Q: The target is the bacterial transcription elongation factor GreA: MKARILKKFEDEIHQLDKELKTELPREILRAREMGDLRENAEYQAAKERQRLVESRISMLQKRVSEISLMNLDKIPHDKVGFGSRVTLKDEQGQTIVYQLVMPEDAAPEQGMISTASPIGRALVNKGEGDEVVVTTPNGKREFGIVKLTTLHDEDGDKA
The starting design is an 89-residue minibinder: GDEEFEREIRESARDFLPVFIRFLRRRGIPYDNLDEPVMDFIREAEFTPGPGGFPPLPPEEEMTEMQKRFVRVFTEEMKRLVREYKRRQ

Predicted structure:
């Protein structure tokens, strides 16, 4: 159900925002009070966590916005579609994770792609174990789909 | 081979026709001088395999032969497809 999916994402955003606004600033301040910030591993770890949390919140907010505007009944349960998270393996064995988003929200360097991109178009309606081929100005690229998580899988309707 | 690559490029152009038409409409580009618009589209269409993206196409004088072939064949096919689309209007 759309409301349950949105609630789950909104709850995660809430938890991350709490960490960002309470725990992390306190950790950073404490690390700074110990001196020598250039070599302070605790300070560097806290700053890195802060960046990761901010990025995760941004991604979840975009996903909530996208889901709010869609009809979930049109999204396949076992095939790549809007909102799907797809894990690919390239010809060199590298693993790549993509999230399918609306075209205006695409950020390929962050793994957010749309059906307006070559890889996004090749992925639509594919399932786990399928191969996809993308023809680019630099040649043909081949990928295998090793893991697929659809919006229905994250919804938790399996009870 | 070269013929197989060119066939794949033409298939890609066909797959992208609806996207390219939307690209033209959103920017108010007329359908009658498409060389530069197709180049702009290729550069903006996110031919990206994963995080970090594909390198952008270099200026024409720095393109490899493979890149030049892609651009030529994709552009020729896209122009043909747009003419067919326009005729059906």
């Amino acid at each position: 159900m759309k409301a349950r999916i949105l609630k789950k994402f909104e709850d995660e955003i809430h938890q991350l925002d709490k960490e960002l606004k309470t725990e992390l600033p306190r950790e950073i301040l404490r690390a700074r009070e110990m001196g020598d910030l250039r070599e302070n591993a605790e300070y560097q770890a806290a700053k890195e966590r802060q960046r990761l949390v901010e990025s995760r919140i941004s991604m979840l907010q975009k996903r909530v916005s996208e889901i709010s505007l869609m009809n979930l009944d049109k999204i396949p349960h076992d095939k790549v579609g809007f909102g799907s998270r797809v894990t690919l393996k390239d010809e060199q064995g590298q693993t790549i994770v993509y999230q399918l988003v609306m075209p205006e929200d695409a950020a390929p360097e962050q793994g957010m792609i749309s059906t307006a991109s070559p890889i996004g178009r090749a992925l639509v309606n594919k399932g786990e174990g399928d191969e996809v081929v993308v023809t680019t100005p630099n040649g043909k690229r081949e990928f295998g789909i090793v893991k697929l998580t659809t919006l229905h899988d994250e919804d938790g309707d399996k009870a | 081979g070269d013929e197989e690559f060119e066939r794949e490029i033409r298939e890609s152009a066909r797959d992208f026709l609806p996207v390219f038409i939307r690209f033209l409409r959103r920017r108010g580009i007329p359908y009658d001088n498409l060389d530069e618009p197709v180049m702009d589209f290729i550069r903006e269409a996110e031919f990206t395999p994963g995080p970090g993206g594909f390198p952008p196409l270099p200026p024409e004088e720095e393109m490899t032969e493979m890149q030049k072939r892609f651009v030529r064949v994709f552009t020729e096919e896209m122009k043909r497809l747009v003419r067919e689309y326009k005729r059906r209007q």
How does it sit on GreA?

A: All structures and binding changes here are computational predictions, not observations. The binder gathers around the target's Thr136–Gly139 loop and flanking strands, using Phe5 and Glu8 from helix 1, loop residues Phe47, Phe54 and Leu57, and Met66, Gln67 and Phe70 from helix 3. Binder Asp15, Phe16 and Val19 cover a second patch, around target Pro118 and Arg121.

Q: What is the verdict on Phe5Ser, Phe47Tyr, Thr48Ile and Gln67Ile together?

A: Unfavourable; predicted binding goes down. In the baseline, the best design so far, Phe5 lies against target Thr135 and Gly139, Phe47 against Pro118 and Pro137, and loop residue Thr48 grazes Pro108, while Gln67 hydrogen-bonds to Asn138. The mutant has no reliable pose. Losing an aromatic ring and an amide may matter, but no single mutation can be blamed.

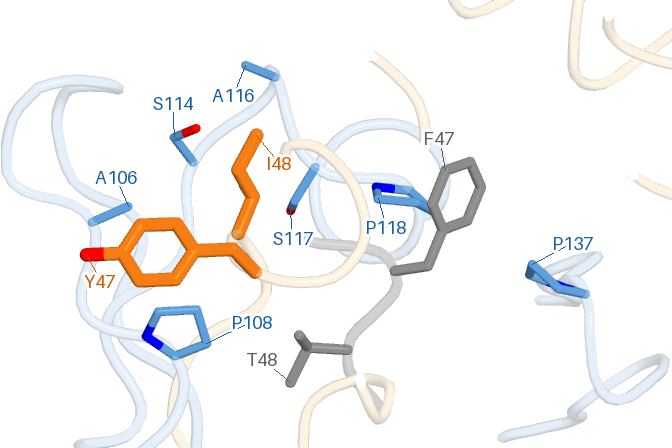
Phe47Tyr and Thr48Ile near target Pro108, Pro118 and Pro137, with old side chains gray, new ones orange and target residues blue. These views use one predicted model apiece and draw its polar contacts as dashes; some don't hold up in repeat predictions, and the text doesn't count them.

Q: What happens to binding in the Phe70Leu mutant?

A: It is predicted to fall sharply. From helix 3, Phe70 covers target Thr135, Thr136 and Pro137. With leucine, the binder cannot be placed with confidence, suggesting that this surface needs a broad, flat ring and that hydrophobicity alone is insufficient.

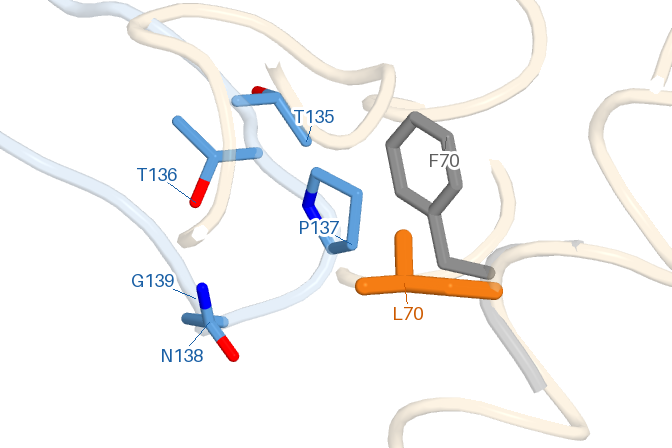
Phe70Leu beside target Thr135, Thr136 and Pro137.

Q: Is Thr48Phe with Phe54Arg expected to enhance or reduce affinity?

A: It is expected to reduce it. In the binder's loop, Thr48 only brushes target Pro108, whereas Phe54 rests on Thr136 and Arg141. The new contacts are uncertain. An arginine could be repelled by target Arg141, though the bulk added at 48 might also contribute.

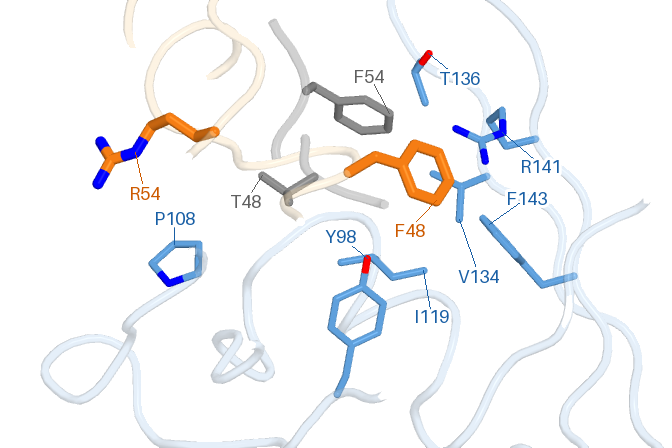
Thr48Phe and Phe54Arg with target Pro108, Thr136 and Arg141.

Q: Does Thr48Ile alone weaken predicted binding?

A: No, it strengthens it, and this mutant becomes the baseline. Where threonine skimmed target Pro108, isoleucine nestles against Val134, Thr136, Arg141 and Phe143, a strand surface that plausibly suits a nonpolar side chain. The binder shifts: its Pro49 gains target Tyr98 and Pro108, while its Phe16 and Val19 give up some packing.

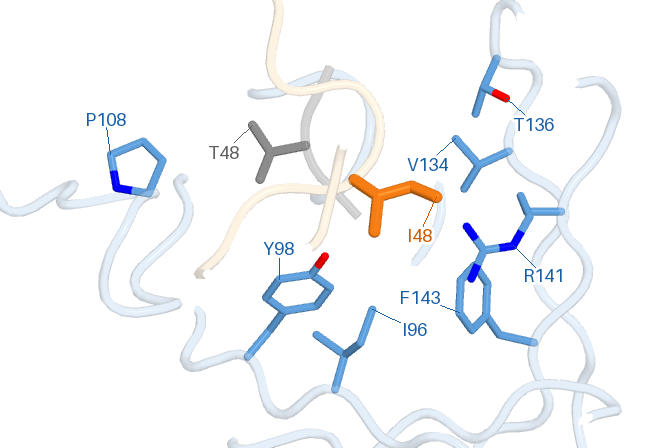
Thr48Ile with target Pro108, Val134, Arg141 and Phe143.

Q: Does Pro49Arg help or hurt?

A: It hurts predicted binding badly. This loop proline sits among target Tyr98, Pro108, Ile113 and Ile119, with a backbone hydrogen bond to Tyr98. No dependable pose emerges for arginine. A long, charged side chain probably fits this hydrophobic patch poorly, and the loop may miss proline's rigidity.

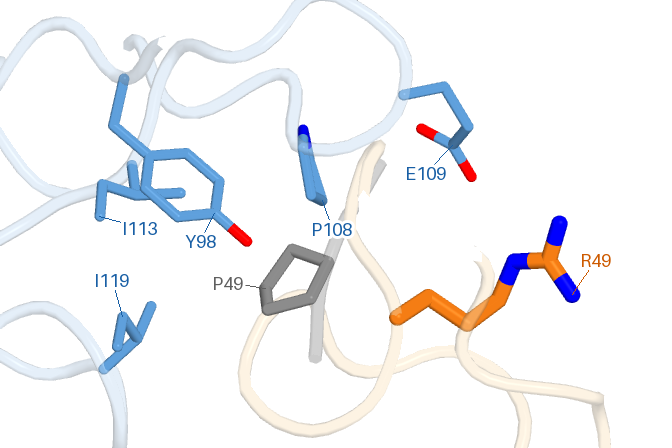
Pro49Arg among target Tyr98, Pro108, Ile113 and Ile119.

Q: Could Ile9Leu, Asp15Trp, Phe16Trp and Phe70His cost the binder some grip?

A: Yes, the modelled grip loosens greatly, and the pose is unresolved. On the baseline's helix 1, Ile9 grazes target Thr135, Asp15 forms a salt bridge with Arg121, and Phe16 meets Pro118. The tryptophans remove that charge pair and may crowd the patch, while histidine puts a smaller, more polar ring at 70. Their effects cannot be separated.

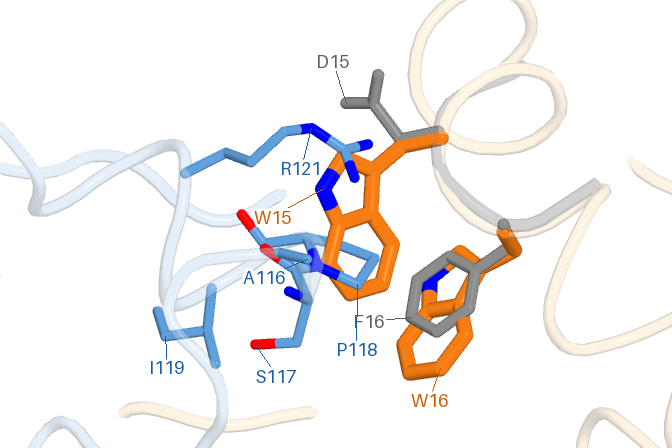
Asp15Trp and Phe16Trp near target Pro118 and Arg121.

Q: What verdict would you give Asp15Thr?

A: Unfavourable; computed binding drops. On helix 1, aspartate holds target Arg121 through a salt bridge and a backbone hydrogen bond. Threonine still hydrogen-bonds to it but is neutral, so the missing charge is a likely cause. Binder Pro49 also loses target Ile113.

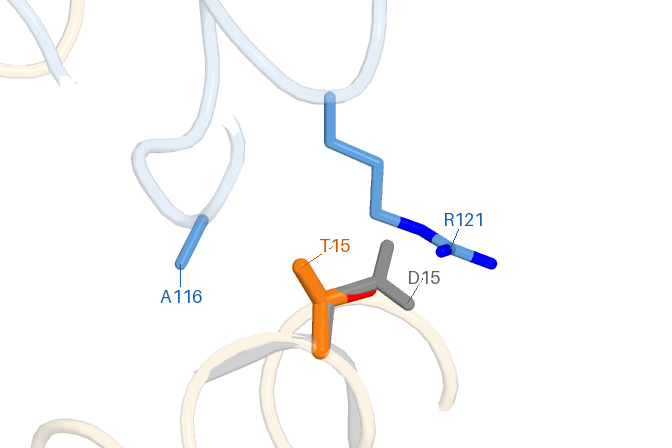
Asp15Thr beside target Ala116 and Arg121.

Q: What happens with Phe5Tyr, Glu8Ser, Glu46Tyr and Ile48Ser?

A: Predicted binding goes up, and all four enter the baseline. On helix 1, Tyr5 keeps the ring's contacts with target Thr135 and Gly139 and adds hydrogen bonds to the backbone of Thr136 and Gly139. Ser8 trades a salt bridge with target Lys140 for a hydrogen bond to Thr135. On helix 2, Glu46 hardly reached target Pro108 and Glu109, whereas Tyr46 lies against Pro118, Thr136 and Pro137.

Ser48 gives up isoleucine's packing, but the pose shifts and the backbones of binder Gly52 and Gly53 hydrogen-bond to target Arg141. The gain belongs to the set, and not every member need help.

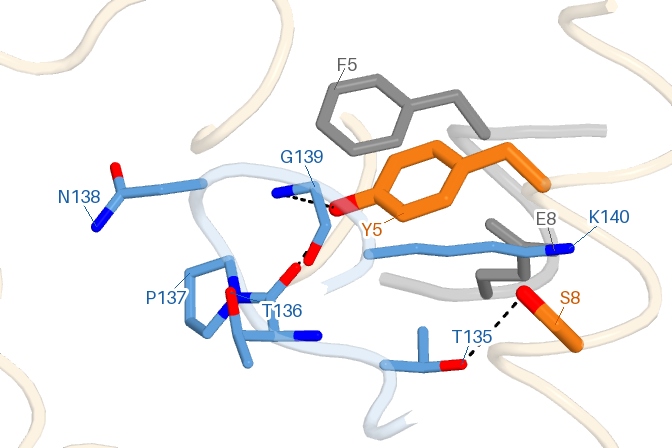
Phe5Tyr and Glu8Ser with target Thr135, Thr136, Gly139 and Lys140.

Q: Should Ile42Glu with Met66Leu enhance or reduce affinity?

A: A reduction is expected. Ile42 on helix 2 lightly touches target Pro137, and glutamate finds no lasting partner. On helix 3, Leu66 meets target Asn138 just as methionine did. These small differences do not clearly explain the loss.

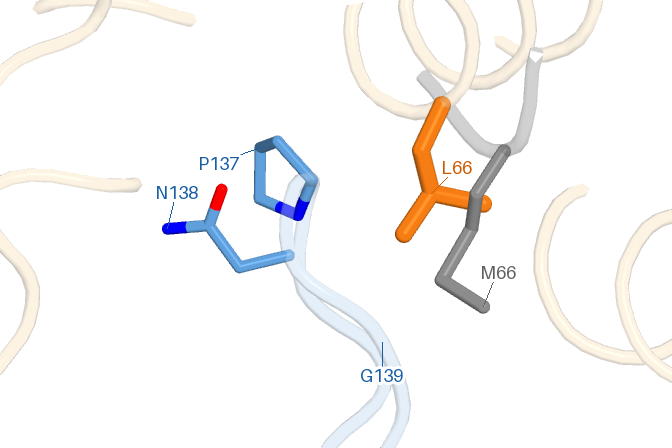
Met66Leu beside target Pro137, Asn138 and Gly139.

Q: Do Glu4Lys, Phe16Asp, Ser48Thr and Leu57Ser weaken binding?

A: No, predicted binding looks about the same, and the baseline stays. On helix 1, Lys4 loses glutamate's salt bridge to target Lys140, while Asp16 swaps packing against Pro118 and Arg121 for a salt bridge to Arg121. In the loop, Thr48 settles onto target Pro108, and Ser57 loses leucine's contact with Pro137. Gains and losses may cancel.

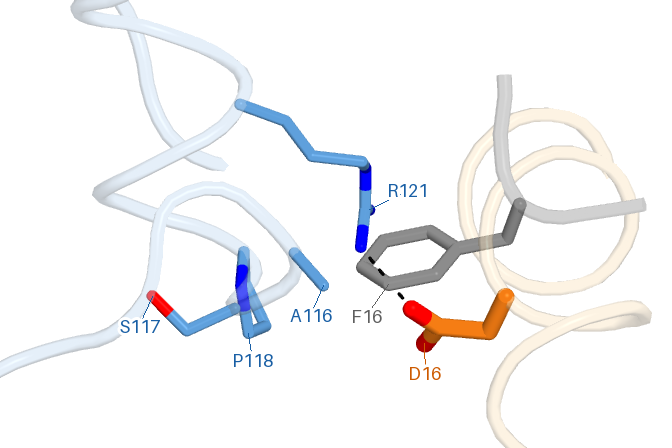
Phe16Asp near target Pro118 and Arg121.

Q: Do Ser8Phe, Pro51Leu, Gly52Glu and Phe70Tyr help or hurt?

A: They hurt predicted binding severely, leaving no trustworthy pose. In the baseline, Ser8 hydrogen-bonds to target Thr135, and the loop backbones of Pro51 and Gly52 bond to target Tyr98 and Arg141, respectively. Replacing proline and glycine could reshape that loop, while the larger Phe8 or Tyr70 could crowd target Thr135.

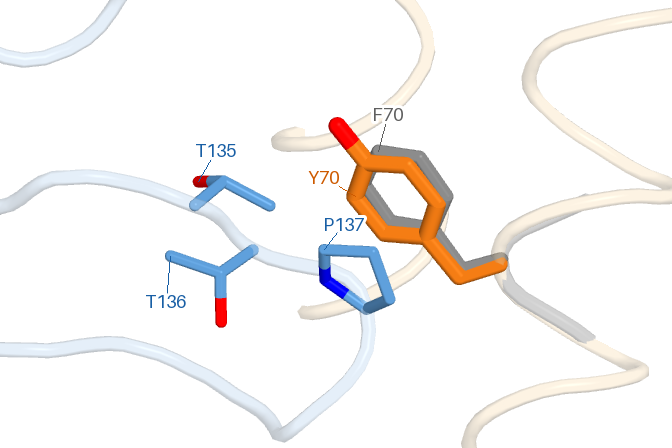
Phe70Tyr beside target Thr135, Thr136 and Pro137.

Q: Could Phe16Gln, Tyr46Leu, Pro51Phe and Met66Pro loosen the grip?

A: Yes, the computed grip is far weaker, with no clear placement on the target. The binder loses the rings at 16 and 46 that both met target Pro118, along with the loop proline by Tyr98. Proline at 66, where methionine touched target Asn138, may also distort helix 3. Any of these could contribute.

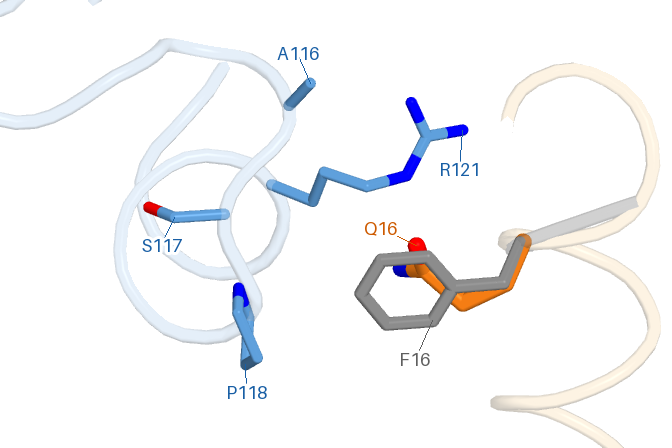
Phe16Gln near target Ser117, Pro118 and Arg121.

Q: How would you judge Tyr46Arg?

A: Unfavourable; modelled binding declines. Tyrosine reaches from helix 2 to target Pro118, Thr136 and Pro137, whereas arginine lies against Pro108. The binder moves, and its Gly52 and Gly53 lose their bonds to target Arg141. An aromatic ring seems better suited to bridging those target prolines.

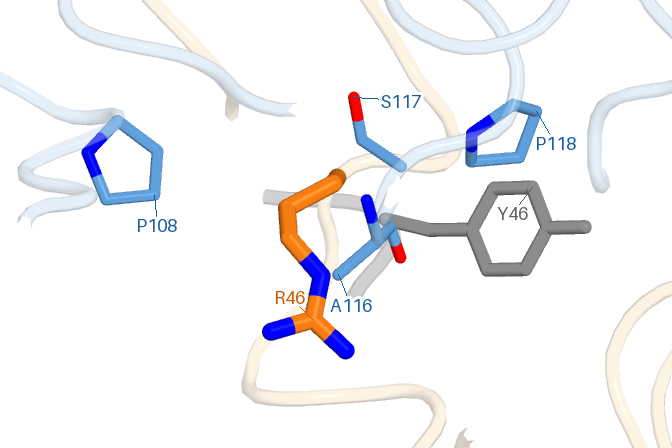
Tyr46Arg with target Pro108 and Pro118.

Q: What happens to binding with Phe16Met and Ser48Ile?

A: It is predicted to rise, making this the baseline. On helix 1, flexible Met16 contacts target Ser117 and Pro118, where phenylalanine met Pro118 and Arg121. In the loop, serine only skimmed target Pro108, while Ile48 leans on Tyr98. Binder Asp15 also regains its salt bridge with target Arg121, and Phe54 reaches target Phe143. Either mutation could drive the gain, though isoleucine helped earlier with different partners.

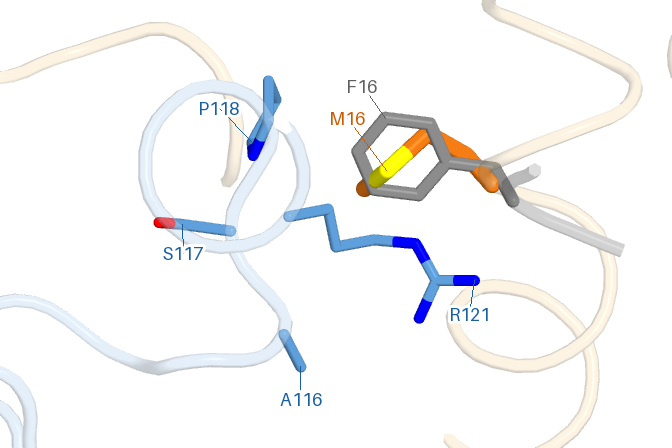
Phe16Met near target Ser117, Pro118 and Arg121.

Q: Is Pro55Leu expected to raise or lower affinity?

A: It is expected to lower it greatly. This loop proline scarcely meets target Asn138, and leucine makes no stable contact. Elsewhere, some contacts form, but binder Tyr5, Val19 and Ile48 lose their packing with target Thr135, Ala116 and Tyr98, respectively. Direct contact explains little, so proline may act by holding the loop's shape.

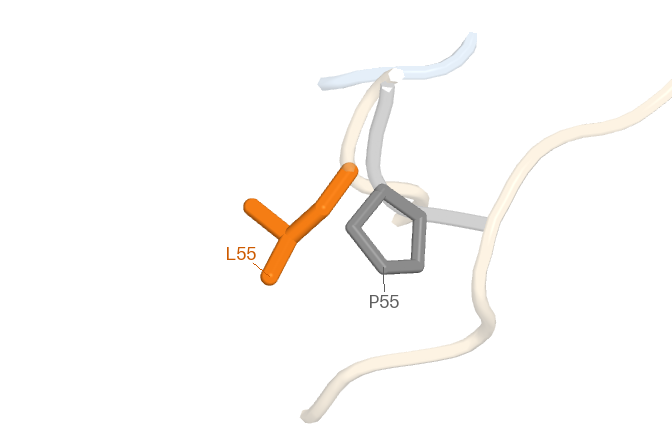
Pro55Leu in the binder's loop.

Q: Which design ranks best overall?

A: The one carrying Phe5Tyr, Glu8Ser, Phe16Met, Glu46Tyr and Thr48Ile, which has a confidently modelled interface and is predicted to bind far better than the start: GDEEYERSIRESARDMLPVFIRFLRRRGIPYDNLDEPVMDFIREAYFIPGPGGFPPLPPEEEMTEMQKRFVRVFTEEMKRLVREYKRRQ

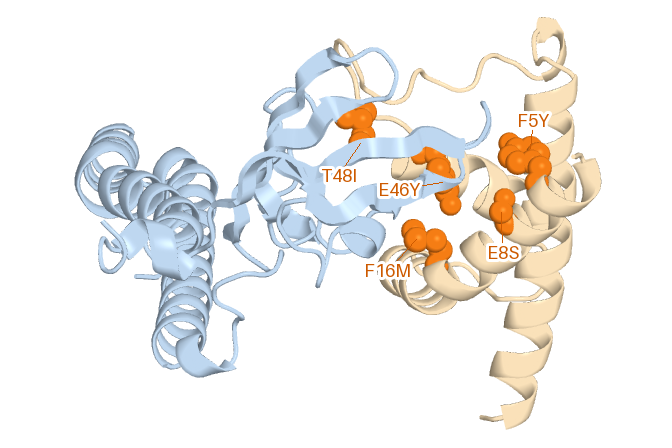
The whole final complex, with the target pale blue, the binder pale orange and side chains that differ from the start as orange spheres.

Q: What does GreA want from a binder?

A: The predictions favour aromatic rings around target Thr135–Gly139: binder Tyr5, whose hydroxyl can reach the target's backbone, along with Tyr46, Phe54 and Phe70. Single mutations support the rings at 46 and 70 most directly. Binder Ser8 and Gln67 add hydrogen bonds there. Near target Pro118 and Arg121, they favour a negative charge at binder position 15, accompanied in the best design by methionine at 16. The binder's loop does best with nonpolar Ile48, prolines at 49 and 55, and Gly52 and Gly53 offering their backbones to target Arg141.

They argue against shrinking Phe70 to leucine, neutralising Asp15, putting arginine at 46 or 49, and replacing Pro55, however little it touches the target.